Scientist: The target is a 5-formyltetrahydrofolate cyclo-ligase from Cytophagia, with this sequence: MNKKVLRSMFLEKRLTLTAEEHGRRNEQLLKHCQQFVNSRTSLKTAHIFVSMPEQNEPDTLKLIDWLIGEKQMSVLSSKTFYKERRLSHHKIINSTDFVLNPKGIPEPTNSALEDPKQIDIVFVPLISFDEQGNRIGYGAGLYDRFLKEVRSDCLKVGMAITPPLNTIDYTNEFDVSLDFCINHLGIYKF

The binder is a nanobody, numbered sequentially along its chain, and it starts as: EVQLVESGGGLVQTGDSLRLSCAASGSTEIPDLSAWFRQAPGKQRELVARVLIDGSTYYADFAKVRFTISRDTAKQTVYLQMSSLRPEDTAVYYCAVILNGRAYWGQGTQVTVSS

Predicted starting complex, target first:
């Protein structure tokens, strides 16, 4: 199957979730993310994307507030430099600490740069994944570049609200490997 | 920024046809998908039809025989041809596209089918 067509099919599945089902899946996703973080004592700094309201993405807003408030973690998020195809990283203080850029994407308000080497866990946005840890991302390579900049012991954890496929058969490209993926059904180790 | 504008809605009689149009501005790229959804009063928004980047189509069961989705990539426009309209087709019809992994929605156009 063509990679672009497969991506489109999973974007369709995400787009067609009802508000009720999207909400139910995000409650379970949050629960599993909290379980994952609670099972570890060494995490001090997290990186997480700010979810977009109209995208039916995995909802990160409650998780952001929980990481900061309950776990007392430092939380970073990113600004995008589209021509350079890179991210810069900035501390956020809660889930409302963002502004929309000209493309309508939420970005941190803070201008102070943060070094990605401080990050202990990155929550990676996914369109889809399989049970071997292969994933479908946005195709621009932004997270692949970013994930090469973190420490080797930084946990790379995908977030999704779709069930995994049995196998994604890609012959032409693999993204940076993830350590785990978390969705509404559970936690997958790779 | 990508903006979507629907048109072609209105009040029609049972059995009539309508053609809805959705014009996109702010991009010249072929969408990952283009879709029509509808939302009747008090109901959840539901998929009517969609076309993927390769031109393949899907229709909800209620639409399979009576509705046709098509697109004109040169005009950045997606269409929904609706035939044999019924009162249960009364809804606000929304256009959606996905470009570069991001969803965009129109404001909707009202279709009302009287008996």

Where does it sit?

Colleague: Mainly along a helix near the target's N-terminus. The binder's L33, I98, F37 and W105 gather around target L15, with L33 and I98 also reaching L11. In CDR2, R50 forms a salt bridge with target E12, while CDR3 makes backbone hydrogen bonds to target R14 and Q55. All structures and binding effects here are computational predictions, with no experimental measurements behind them.

Scientist: What does A103→I do in the binder's CDR3?

Colleague: Predicted binding is improved, and this mutant becomes the incumbent, the best design so far. A103 offers only its backbone hydrogen bond to target Q55. Isoleucine keeps that bond and adds side-chain contact with target L15 and Q55. Covering more of the exposed leucine is a plausible source of the gain.

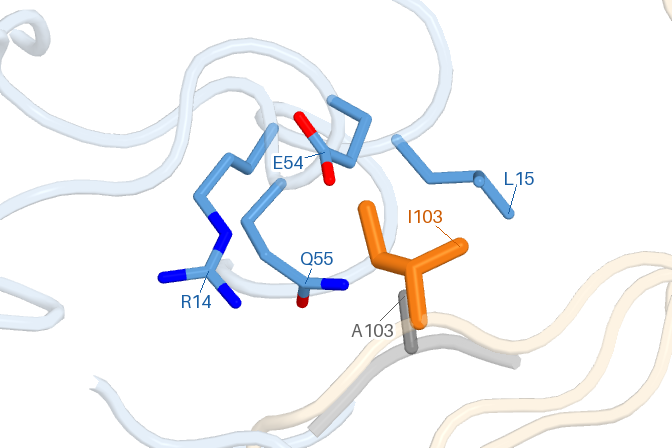
A103→I is shown near target R14, L15, E54 and Q55, with the old side chain gray, the new one orange and target residues blue. Here and below, any dashes link polar atoms that lie close in one sampled model; the discussion ignores those that don't recur across predictions.

Scientist: Keeping I103, what about G101→D in the same loop?

Colleague: It scores far below the incumbent. The backbone of G101 hydrogen-bonds to target R14, but with aspartate there is no reliable placement of the nanobody, and so no new contacts to interpret. Glycine permits backbone shapes that other residues resist, which may matter in this version of the loop.

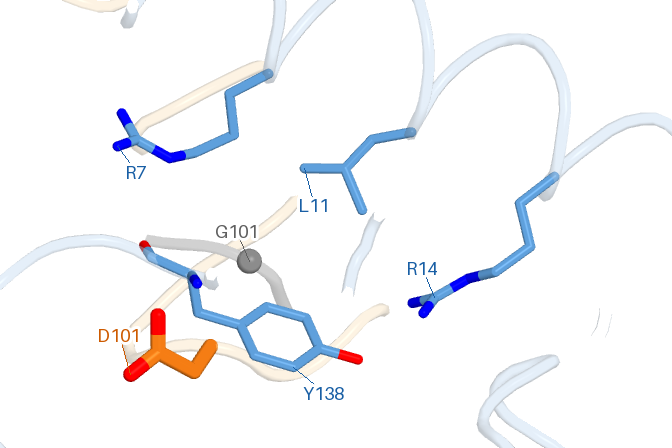
G101→D is shown with target R7, L11, R14 and Y138.

Scientist: Suppose CDR3 takes I98→F, I103→F and Y104→M together.

Colleague: Predicted affinity falls. F98 keeps target L11 but trades L15 for Y138. F103 retains the isoleucine's contacts and adds L11, while M104 loses the tyrosine's faint touch on target K103. Elsewhere, binder R102 gains target G104, but L33 leaves L11 and G101 loses its bond to R14. The rings may be displacing their neighbors, though no single mutation can be blamed.

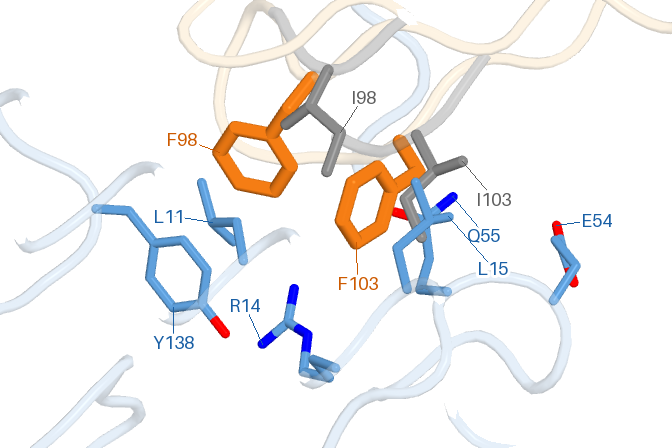
I103→F and I98→F appear among target L11, R14, L15, E54, Q55 and Y138.

Scientist: And G101→D paired with D32→G in CDR1?

Colleague: Predicted binding is much weaker, and the binding pose is uncertain. In the incumbent, D32 forms a salt bridge with target R7 and rests against L11, and glycine has no side chain for either job. G101→D already fares badly alone, so all we learn is that removing the other aspartate does not rescue it.

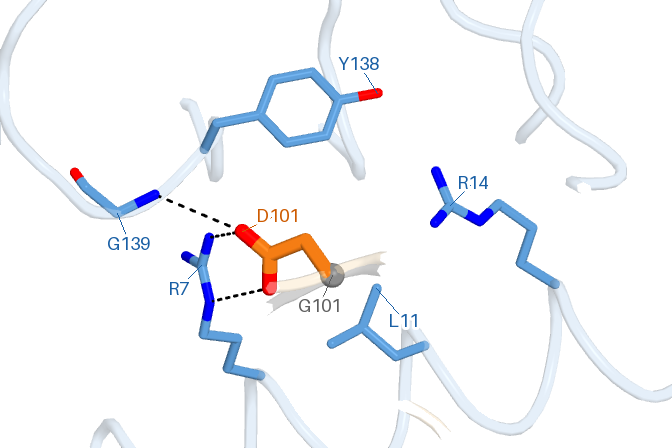
G101→D is drawn beside target R7, L11, R14, Y138 and G139.

Scientist: How does Y104→D fare by itself?

Colleague: The modelled interface deteriorates. Binder Y104 only grazes target K103, and aspartate finds no lasting partner, despite the nearby positive charge. Binder L33 also loses target L11, and R102 loses I105. I would infer that the tyrosine helps hold CDR3 in shape.

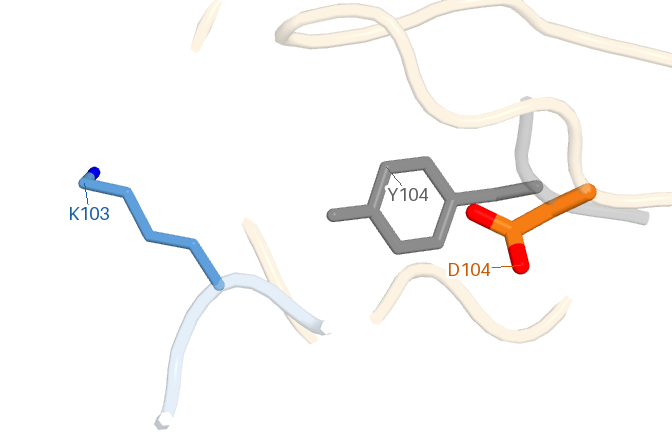
Y104→D is shown with target K103.

Scientist: What happens with D32→F and L33→H in CDR1, plus R102→V in CDR3?

Colleague: That mutant scores far below the incumbent and has no convincing docked position. D32 had the R7 salt bridge, L33 lay across target L11, E12 and L15, and R102 touched Q55 and I105 while hydrogen-bonding to the backbone of G104. The replacements remove a charge, put a polar ring by two leucines and shorten a long side chain. Any of these could contribute.

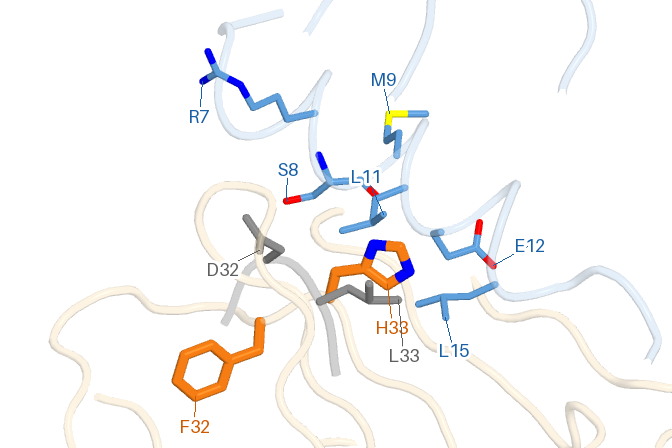
L33→H and D32→F are shown against target R7, S8, M9, L11, E12 and L15.

Scientist: Take L33→W, G101→D and R102→M as a set.

Colleague: Predicted affinity rises, and all three join I103 in a new incumbent. W33 lies against target S8, E12 and L15 and hydrogen-bonds to E12, which leucine cannot do. D101 replaces the glycine's R14 bond with a salt bridge to R7, contact with Y138 and a hydrogen bond to the backbone of G139. M102 keeps Q55 and I105 without the arginine's bond to G104.

Around them, binder D32 moves from target R7 and L11 to K4, L47 gains E12, L52 gains M9, and F37 loses L15. The aspartate that scored so poorly alone now has good partners, so its value seems to depend on one or both companion mutations.

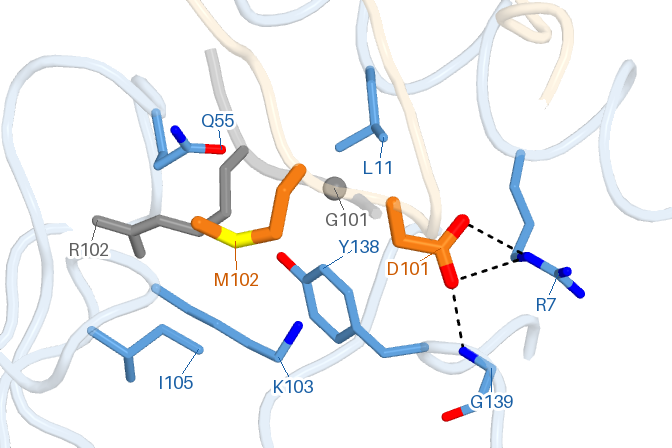
G101→D and R102→M are shown with target R7, L11, Q55, K103, I105, Y138 and G139.

Scientist: On that incumbent, what about R50→L, I98→P and I103→F?

Colleague: Predicted binding is sharply reduced, with no dependable pose. Leucine cannot reproduce R50's salt bridge to target E12. Proline constrains the backbone where I98 meets target S8 and L11, and phenylalanine adds bulk by L15 and Q55. These are all plausible costs, but this mutant cannot separate them.

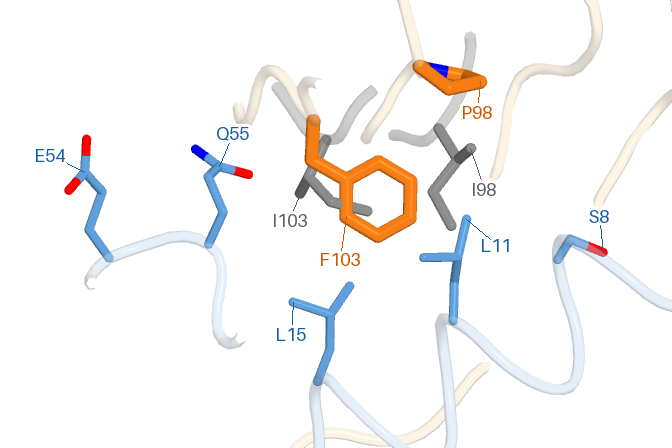
I103→F and I98→P appear beside target S8, L11, L15, E54 and Q55.

Scientist: Does I30→T in CDR1 make a difference?

Colleague: Predicted binding is essentially unchanged, so I30 stays. Neither side chain makes persistent contact with the target, which probably explains why the more polar one is tolerated.

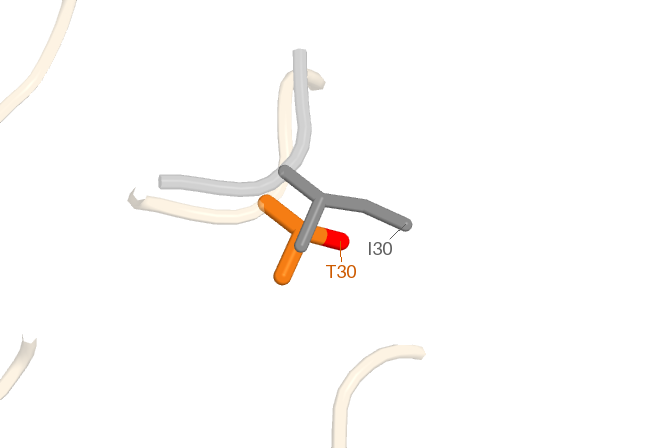
I30→T is shown with no target residue close enough to draw.

Scientist: What of R50→T and I53→V in CDR2, together with D101→Y?

Colleague: The modelled interface deteriorates badly, and the nanobody cannot be placed with confidence. Binder I53 only brushes target V5, so trimming it looks minor. The other mutations remove the charges behind two salt bridges, R50 to target E12 and D101 to target R7. Tyrosine also brings a large ring to where aspartate meets Y138 and G139. I suspect those changes, though neither is isolated.

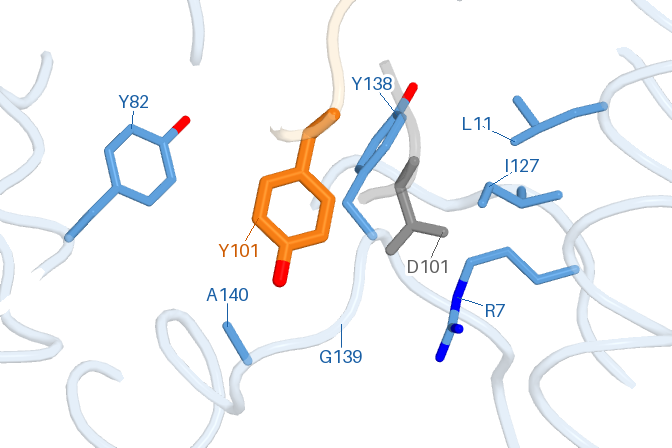
D101→Y is drawn with target R7, L11, Y82, I127, Y138, G139 and A140.

Scientist: And I98→V alone?

Colleague: Predicted affinity falls steeply. I98 sits against target S8 and L11, whereas valine, one carbon shorter, only skims L11 and L15. Binder L47 loses its E12 contact too. Since this is the only mutation, the position clearly matters in the model, probably because isoleucine is just long enough to fit snugly against the helix.

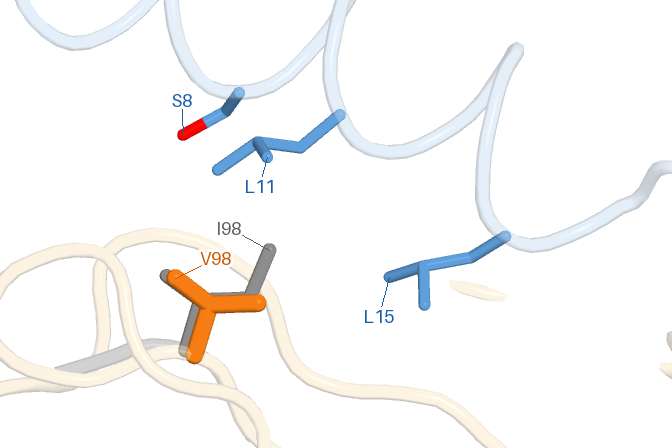
I98→V is shown facing target S8, L11 and L15.

Scientist: What if D32→N is combined with I103→A, restoring the starting alanine?

Colleague: Predicted binding is stronger, and this becomes the incumbent. D32 touches target K4, and the neutral asparagine touches both K4 and V5. A103 gives up side-chain contact with Q55 but keeps the backbone bond and still meets L15. Binder I98 gains L15 and F37 gains T16, while L47 loses E12. With D101 now pairing with R7, the charge at 32 may be dispensable. We cannot tell whether alanine helps or is merely tolerated.

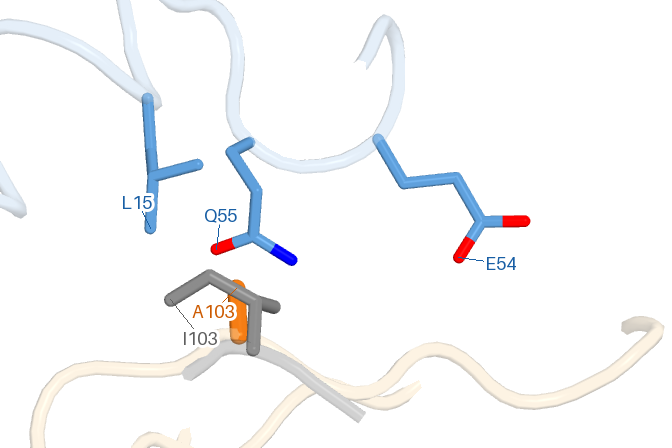
I103→A appears with target L15, E54 and Q55.

Scientist: From there, how do N32→E, I53→S and A103→L fare?

Colleague: They score far below the incumbent, leaving no trustworthy pose. Glutamate adds length and charge by target K4 and V5, serine replaces a light hydrophobic touch on V5, and leucine enlarges the residue facing L15. Isoleucine at 103 helped earlier, so size alone is a doubtful explanation, and the old contacts do not identify the cause.

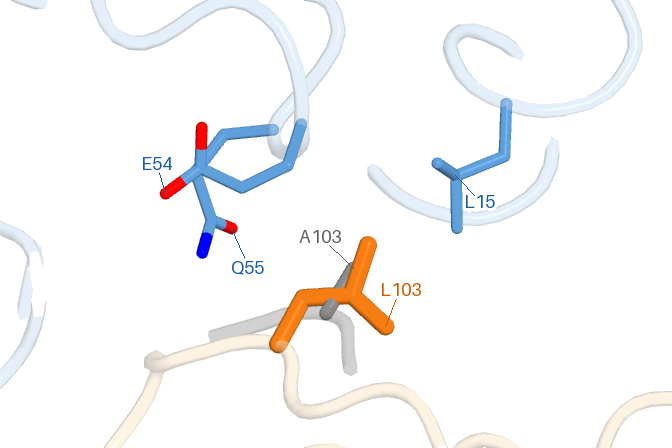
A103→L is drawn next to target L15, E54 and Q55.

Scientist: What does L52→V do in CDR2?

Colleague: Predicted binding is reduced. L52 rests on target M9, while the shorter valine contacts V5 instead. Binder D101 also loses its close packing with R7. Leucine's reach to the methionine may help seat the whole nanobody along the helix.

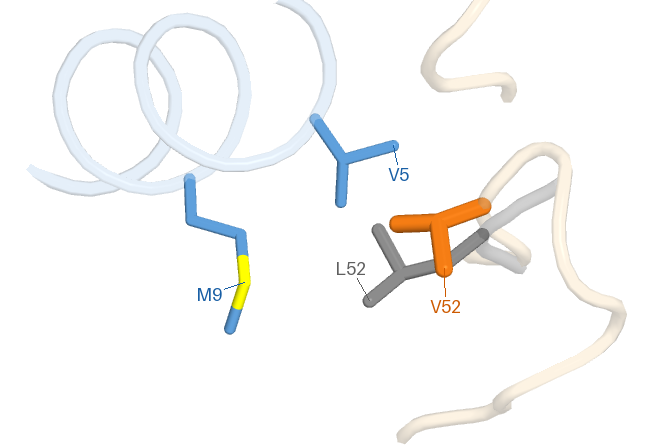
L52→V is shown with target V5 and M9.

Scientist: Consider N32→D, L52→D and D101→G.

Colleague: The modelled interface deteriorates severely, and the pose is unresolved. N32, by target K4 and V5, regains a charge, and another charge replaces the leucine facing hydrophobic M9. Glycine removes the side chain that engages target R7, Y138 and G139. D32 and G101 both appear in earlier incumbents, but those have different neighbors and retain L52, so the blame cannot be apportioned.

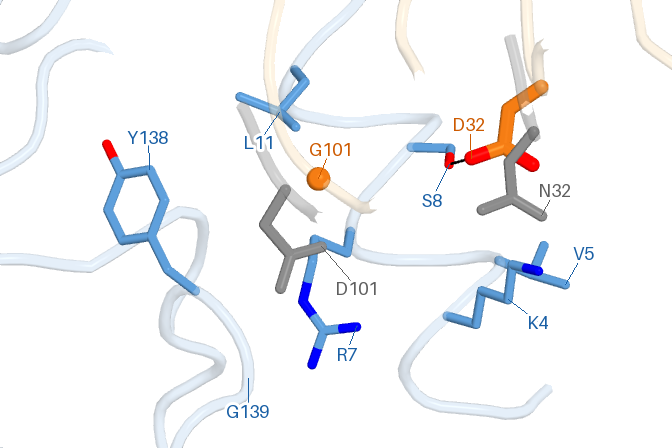
D101→G and N32→D are shown among target K4, V5, R7, S8, L11, Y138 and G139.

Scientist: And Y58→K in CDR2 with I98→V?

Colleague: Predicted binding is weaker. Y58 has no stable target contact, and lysine gains a salt bridge to E12. However, V98 only grazes target S8, L11 and L15, where isoleucine sits firmly, and D101 packs less well with R7. Given the earlier valine result, the new bridge probably fails to offset looser packing. Lysine alone remains untested.

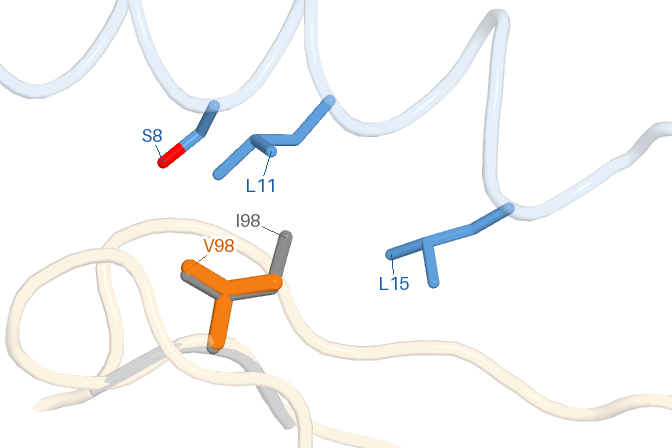
I98→V is drawn against target S8, L11 and L15.

Scientist: Which design comes out best overall?

Colleague: The one carrying D32→N, L33→W, G101→D and R102→M, with alanine back at 103. It scores far above the start and has a confidently predicted interface. Its sequence is: EVQLVESGGGLVQTGDSLRLSCAASGSTEIPNWSAWFRQAPGKQRELVARVLIDGSTYYADFAKVRFTISRDTAKQTVYLQMSSLRPEDTAVYYCAVILNDMAYWGQGTQVTVSS

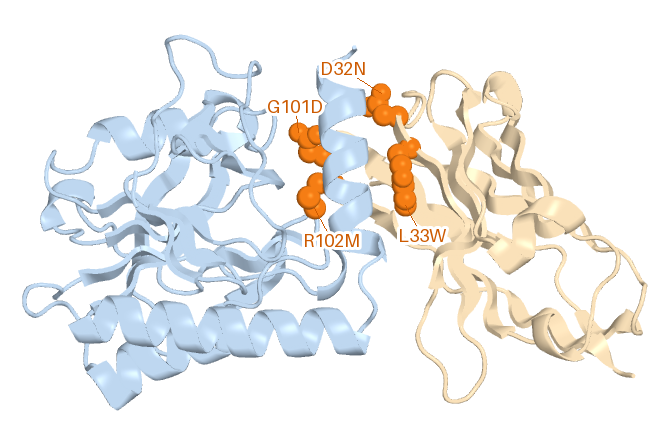
The whole final complex is shown with the target pale blue, the binder pale orange and side chains that differ from the start as orange spheres.

Scientist: So what does this target want from a binder?

Colleague: The predictions favor close hydrophobic packing along its helix, flanked by complementary charges. Binder I98 covers target S8, L11 and L15, L52 reaches M9, and W33 covers L15 while hydrogen-bonding to E12. Positive R50 pairs with target E12. Negative D101 pairs with R7 and meets Y138 and G139, but is favored only in designs that also carry W33 and M102.

At the edges, neutral N32 lies by target K4 and V5, flexible M102 meets M52 and Q55, and A103 offers its backbone to Q55. The framework contributes too, with F37 and L47 on target T16, Q44 hydrogen-bonding to the backbone of A19 and E20, and W105 to that of E54.

The predictions argue against shortening I98 or L52 to valine and against aspartate at 104. Less directly, since the evidence comes from combined mutations, they discourage crowding 98 and 103 with aromatic rings or giving up the two salt bridges.